Side-chain replacements in a minibinder against a Rhizobium DUF4376 protein

The starting design is a helical minibinder of 94 residues that rests its sixth helix against a DUF4376 domain-containing protein from Rhizobium. All structures and effects on binding described here are computed, not measured.

Target: MINGYYYSPSTGGFYHSRVNSDIPTDVVAITDTEHDALLSAQNGGAQITAGDSGLPQARVPTVDLAKLKASLTLAIDNAAEKERLKYITMGAGQAMTYQQKADEALRFIAAATPLASDYPLLSAEVGITAADIAGVAAVVNIAHKQWLVIGAKIEAVRLGAKVNITAAVDAHAAMVAFEDINWP

Starting binder: MSLEEKIKELMNKPPKEVINEILKIIKEKGDKKALKKVMKALRDGNVDEIIKTIKGFMSEDEVELYRKRLKSIAPEVLQYVFYEILEDYIDIFL

This is the structural model for those sequences.
């Protein structure tokens, strides 16, 4: 073994013929100058990897832009759901009841002579949400209209943010677009 | 551990491990605003802003140790570390 420094592709380690007793069999010789340059680069944060011939190379890793965009897009969808939950806190069964109740309120308000028996969900809330069925219908309709406005704004922000993330040409642009999101 | 031993250990530590130590200290104090400031400074490769932020979380001697180490790391490496750890901190940006 010639005296000097060696690099092992299999271990990723540097060895010296006069320092190390257990040197891997796959080592390639490097000069003192190459060793010093690689250590300096590694100290500054470069990764030392084996090239095609087994010779060590210093590389600063690059960002996987597609992976970043996928992570940001998922975070946007989760953030939109958190915003929706500020206005509608529902399980799956309650979501169906909410839609049916909103429909009852709209039809009650539009009817010339509404009969309480035709509006079982509104009728169930008399004495709870309001003192009479007309009051319940008004409360439900106002809440529904408020949700329609807010839900549409949240959806527009979500979709616009995803368009901006998709259009980003690099990681910095994608991150700026993500941080610029303003939820209503 | 002596100051000299701390300096030697820090100078030999991979950049990602150095950054994770800093973030752990801030996270244990529960200061989400400071955590976000450090993460933004990493994204920008801005060592000075990292140092400014950590002064409230450790001794002056410890701050100087991290300043010396962070100044030796290329800004591009700091930016890469930001994206490498981002998933662990993504909620602070929402």
């Amino acid at each position: 073994m010639i005296n000097g420094y060696y690099y092992s592709p299999s271990t990723g380690g540097f060895y010296h013929s006069r320092v190390n007793s257990d040197i891997p069999t796959d080592v390639v010789a490097i000069t003192d100058t190459e060793h010093d340059a690689l250590l300096s680069a590694q100290n500054g944060g470069a990764q030392i990897t084996a090239g095609d011939s087994g010779l060590p190379q210093a590389r600063v890793p690059t960002v996987d832009l597609a992976k970043l965009k996928a992570s940001l897009t998922l975070a946007i969808d989760n953030a939109a759901e958190k915003e929706r939950l500020k206005y509608i806190t529902m399980g799956a069964g309650q979501a169906m009841t909410y839609q049916q109740k909103a429909d009852e309120a709209l039809r009650f308000i539009a009817a010339a002579t509404p009969l309480a028996s035709d509006y079982p969900l509104l009728s169930a809330e008399v004495g709870i949400t309001a003192a009479d069925i007309a009051g319940v219908a008004a409360v439900v309709n106002i809440a529904h209209k408020q949700w329609l406005v807010i839900g549409a704004k949240i959806e527009a922000v979500r979709l616009g943010a995803k368009v901006n993330i998709t259009a980003a040409v690099d990681a910095h642009a994608a991150m700026v677009a993500f941080e610029d999101i303003n939820w209503p | 551990m002596s100051l000299e031993e701390k300096i030697k250990e820090l100078m030999n530590k991979p950049p990602k491990e150095v950054i994770n130590e800093i973030l752990k200290i801030i996270k244990e104090k529960g200061d989400k605003k400071a955590l976000k400031k450090v993460m933004k400074a990493l994204r920008d490769g801005n060592v000075d802003e990292i140092i400014k932020t950590i002064k409230g979380f450790m001794s002056e001697d410890e701050v100087e140790l991290y300043r010396k180490r962070l100044k030796s790391i290329a800004p591009e490496v700091l930016q890469y570390v930001f994206y490498e750890i981002l998933e662990d901190y993504i909620d602070i940006f929402l």

Along that helix, the binder's V77 and Y80 meet target loops, while F82, Y83, L86, I90, F93 and the terminal L94 cover a largely nonpolar, mostly helical surface. From helix 3, K40 and R43 form salt bridges with target E179.

The first mutant is Y83I+F93V. Binder Y83 lies against target V63, L68, A171 and M175 and hydrogen-bonds to the backbone of A171 and H172, while F93 touches target F178 and E179. Applied to the starting design, the pair is predicted to disfavor binding strongly. No reliable bound arrangement emerges, perhaps because two smaller side chains cover too little surface.

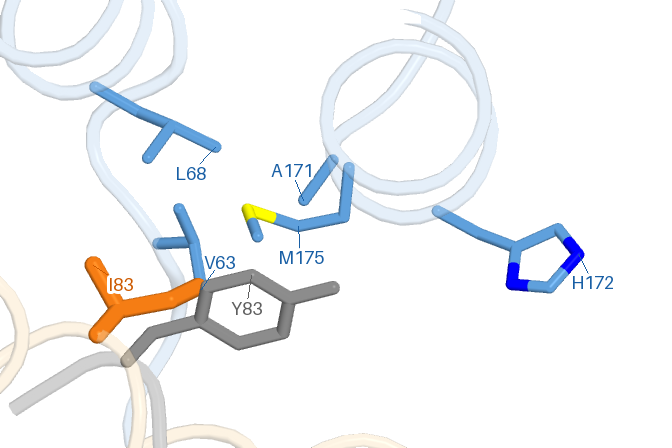
Y83I beside target V63, L68, A171, H172 and M175, with the old side chain gray, the new one orange and target residues blue. The close-ups each come from a single predicted structure, whose polar contacts are dashed; the description keeps to bonds found in a majority of the models.

E87T+L94K changes a hydrogen-bond partner of target S71 and the leucine touching target A75, A79 and F178. The mutant gives predicted affinity parity and is not kept. T87 only grazes S71, and K94 approaches the like-charged target K82. A new salt bridge from binder D91 to K82 may compensate.

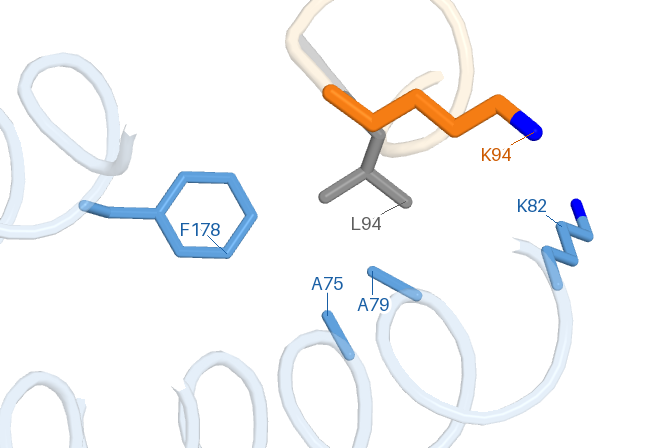
L94K with target A75, A79, K82 and F178.

R69D+F93V reverses a helix 5 charge that skims target N43 and removes the ring lying on target F178 and E179. It appears highly detrimental to modelled binding. The binder has no dependable placement, and neither replacement can be blamed alone.

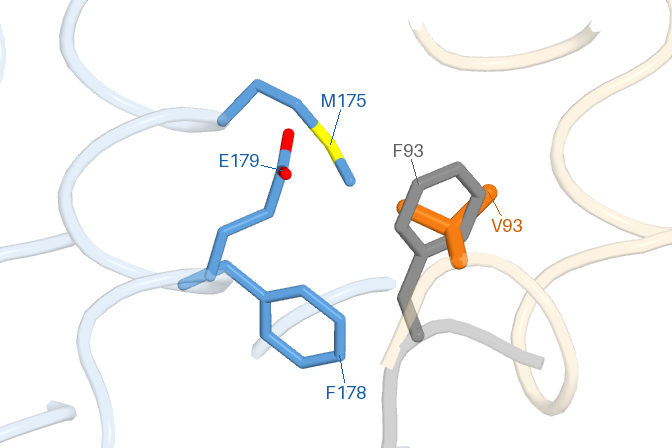
F93V overlaid on the earlier pose, near target M175, F178 and E179.

P15D replaces a helix 2 proline that has no lasting target contact. Applied to the current lead, still the starting design, it strongly disfavors predicted binding. The docking becomes uncertain, which the contacts do not explain; the proline may help shape the binder.

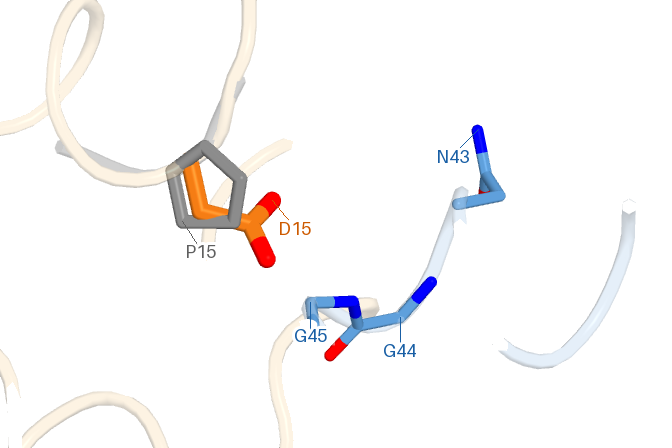
P15D overlaid on the earlier pose, near target N43, G44 and G45.

F82Y adds a hydroxyl to the ring resting on target M175. The result is a large predicted affinity loss, with no well-defined complex. Burying a hydroxyl without a partner is costly, and that may be the difficulty here.

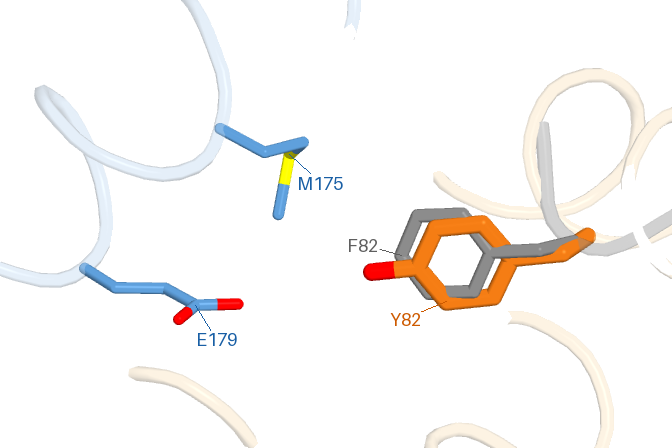
F82Y with target M175 and E179.

R43K+F93E alters a salt-bridge partner of target E179 and the ring against F178 and E179. The pair appears very harmful to computed binding. No convincing pose remains; plausibly, E93 both gives up nonpolar contact and repels E179, though K43 may contribute.

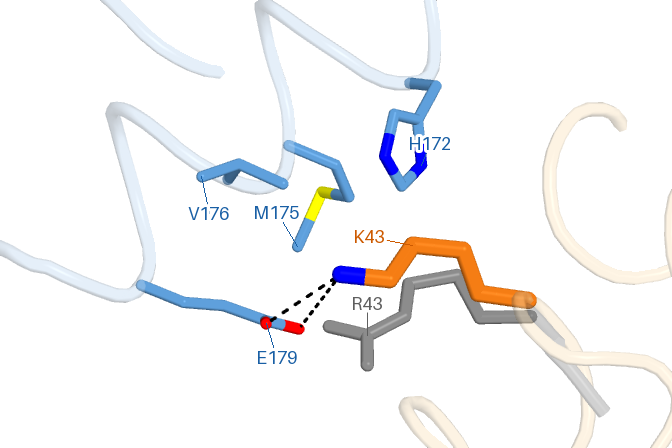
R43K with target H172, M175, V176 and E179.

Y83L+L86Y exchanges two helix 6 residues that both touch target M175. Applied to the current lead, the swap is expected to disfavor binding heavily. The binder finds no clear seat despite its unchanged composition, suggesting that the placement of each shape matters.

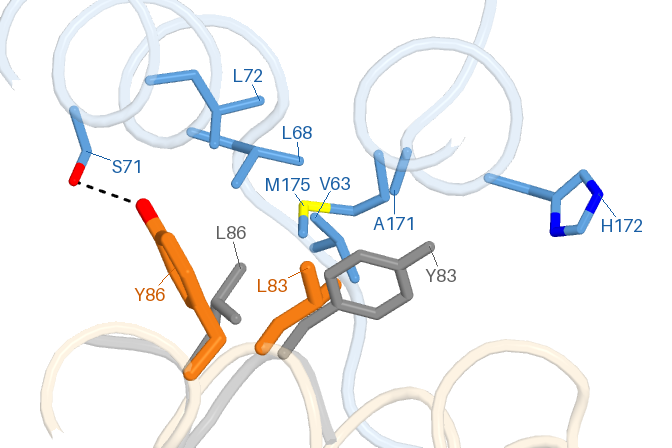
Y83L+L86Y among target V63, L68, S71, L72, A171, H172 and M175.

R43A+Y80P removes an arginine paired with target E179 and a tyrosine lying along target P61, T62 and V63. Predicted affinity falls steeply, and the bound geometry is unresolved. Proline could distort helix 6, but its effect cannot be separated from the lost charge.

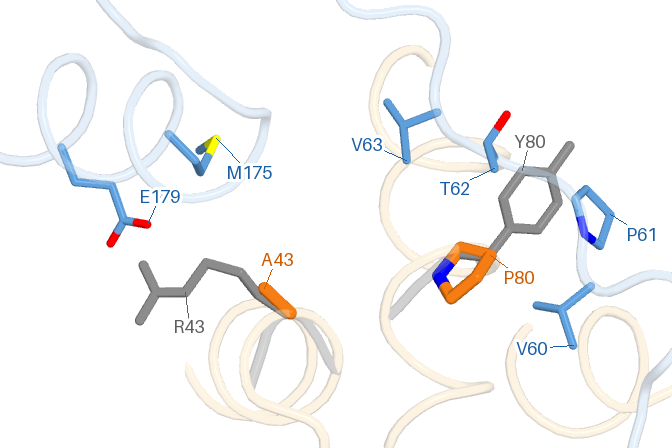
R43A+Y80P overlaid on the earlier pose, near target V60, P61, T62, V63, M175 and E179.

K40R+I90K changes the other partner of target E179 and the isoleucine on target A75 and F178. It appears inconsequential for predicted binding and is set aside. R40 keeps the salt bridge, and K90 keeps both contacts while hydrogen-bonding to target S71. Its hydrocarbon stem probably stands in for isoleucine in this pose.

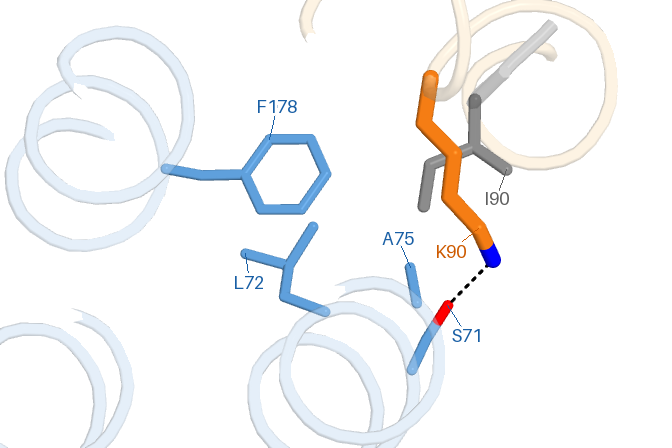
I90K with target S71, L72, A75 and F178.

Y83W enlarges the ring that sits among target V63, L68, A171 and M175. Applied to the current lead, it sharply disfavors modelled binding. Tryptophan keeps those four contacts but loses the hydrogen bonds to the backbone of A171 and H172. The site seems to prefer tyrosine's size, its hydroxyl, or both.

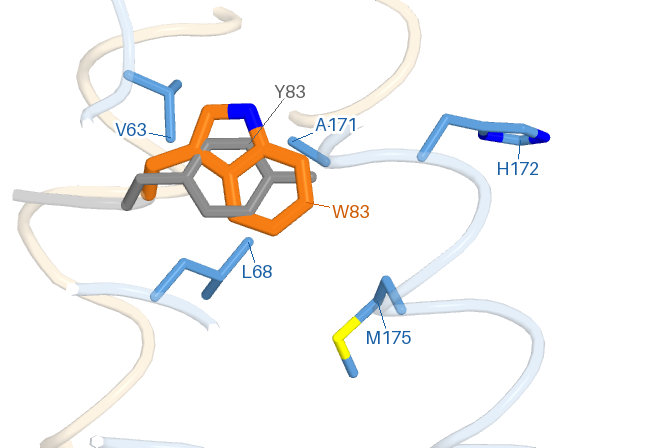
Y83W with target V63, L68, A171, H172 and M175.

S72F+I90Q replaces a helix 5 serine that brushes target N43, along with the isoleucine on target A75 and F178. Predicted affinity is about level, so the current lead stands. F72 hardly reaches target G44, while Q90 preserves the packing and hydrogen-bonds to target S71, which may explain the tolerance.

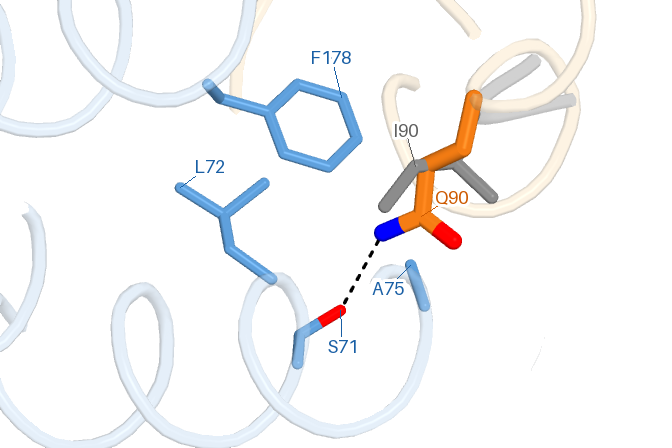
I90Q with target S71, L72, A75 and F178.

K8F+E17T changes residues in helices 1 and 2, neither in steady contact with the target. The pair appears beneficial to predicted binding and becomes the current lead. F8 nestles among target Y5, F14, Y15, H16, V19 and N20, while binder E4 reaches V19 and E5 meets N20 and the backbone of S21. T17 makes no lasting contact, so the ring's fit to this aromatic patch is the likelier cause, although it is not tested alone.

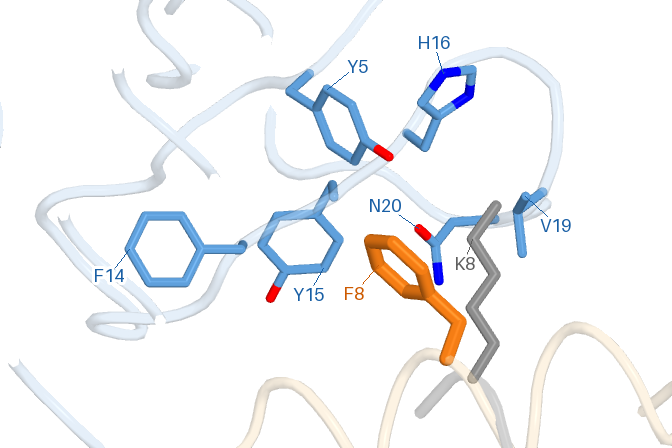
K8F with target Y5, F14, Y15, H16, V19 and N20, the old binder overlaid on the new pose.

F8Y puts a hydroxyl on the ring occupying that patch. Applied to the current lead, it disfavors computed binding. Y8 loses target F14, and binder N12 and K13 lose backbone hydrogen bonds to target Q42, although N12 gains one with F14. Accommodating the hydroxyl may shift this part of the interface.

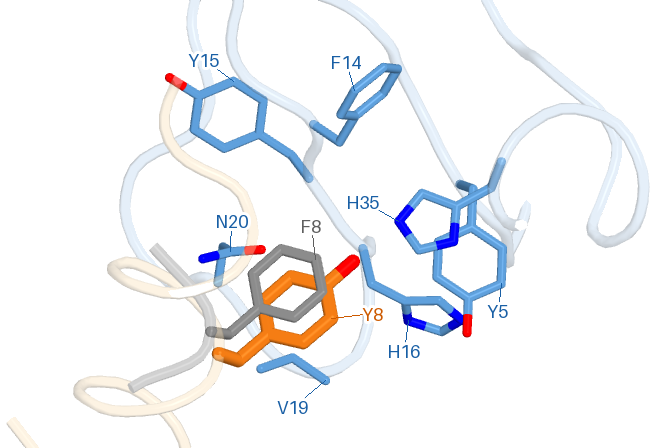
F8Y with target Y5, F14, Y15, H16, V19, N20 and H35.

Y83E replaces a tyrosine that, in the current lead, touches target V63, L68, A171 and M175 without its earlier hydrogen bonds. The mutant shows a predicted affinity loss. E83 retains only V63 and A171, though binder E87 gains a salt bridge with target K67. A smaller, charged group probably suits this nonpolar site poorly.

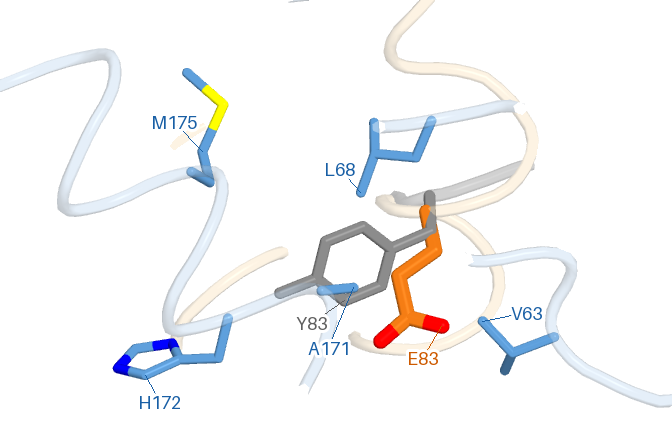
Y83E with target V63, L68, A171, H172 and M175.

E87L replaces a glutamate that now only brushes target S71. It appears neutral for modelled binding and is not retained. Leucine settles against S71, but the salt bridge from binder R43 and contacts with target P61 and L68 disappear, possibly cancelling any benefit.

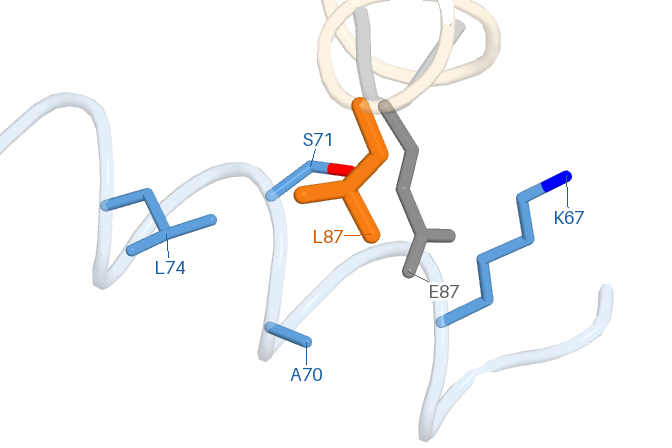
E87L with target K67, A70, S71 and L74, the old binder overlaid on the new pose.

A74S+I90K alters a loop alanine whose backbone hydrogen-bonds to that of target N43, and the isoleucine now touching target L72, A75 and F178. Applied to the current lead, the pair is predicted to disfavor binding. S74 keeps the backbone bond, but K90 merely grazes target L74, and binder L86 and F93 lose target M175. This time lysine does not reproduce isoleucine's packing, a likely source of the loss.

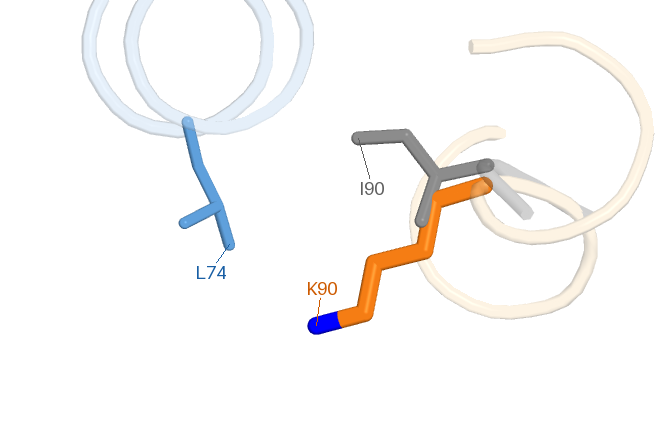
I90K with target L74, the old binder overlaid on the new pose.

A74S alone changes the same backbone partner of target N43 and leaves I90 in place. It brings a predicted affinity gain and is kept, which implicates I90K in the preceding loss. S74 lacks the backbone bond and only skims target Q42 through G45. Elsewhere, binder N12 trades a backbone hydrogen bond to target Q42 for one to F14, and binder P14 meets target G12. The local contacts do not explain the gain; a subtle repositioning is possible.

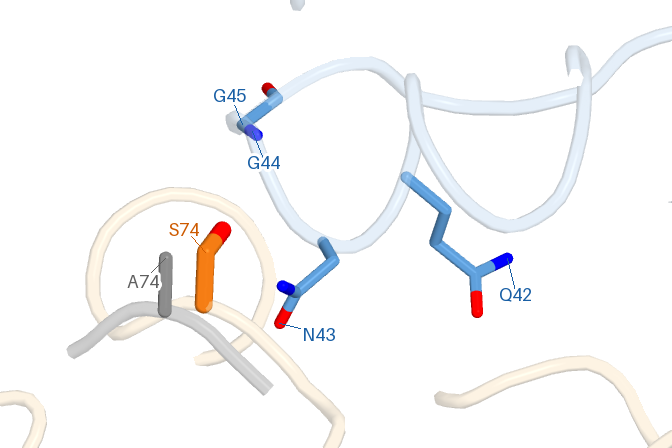
A74S with target Q42, N43, G44 and G45.

The best design is therefore K8F+E17T+A74S, predicted to bind far better than the starting design and modelled with a confident interface.

Final binder: MSLEEKIFELMNKPPKTVINEILKIIKEKGDKKALKKVMKALRDGNVDEIIKTIKGFMSEDEVELYRKRLKSISPEVLQYVFYEILEDYIDIFL

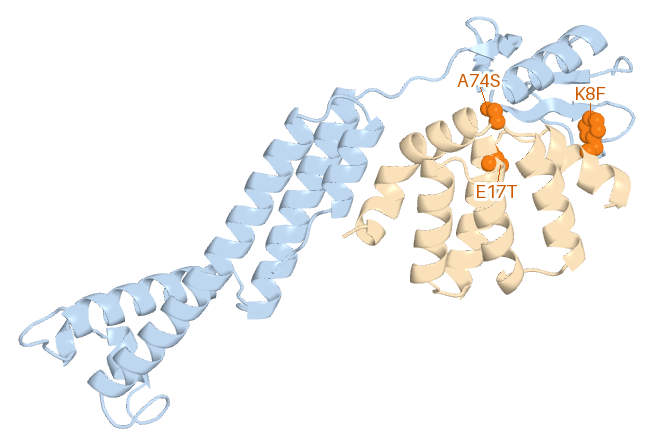
The final complex, with the target pale blue, the binder pale orange and the side chains of K8F+E17T+A74S as orange spheres.

The predictions favor a binder that covers two patches. On the target's helical face, they favor tyrosine at binder position 83, phenylalanine at 82 and isoleucine at 90, where long polar residues are tolerated only when the packing survives. Y80, L86, F93 and the R43 salt bridge seem worth keeping, though they are changed only in pairs, while positions 87 and 94 are more forgiving. At the aromatic patch around target Y5 and Y15, the preferred design places phenylalanine at binder position 8, accompanied by T17, with proline at 15 and serine at 74. The predictions argue against hydroxyls on the rings at 8 and 82, aspartate at 15, and a bulkier or charged side chain at 83.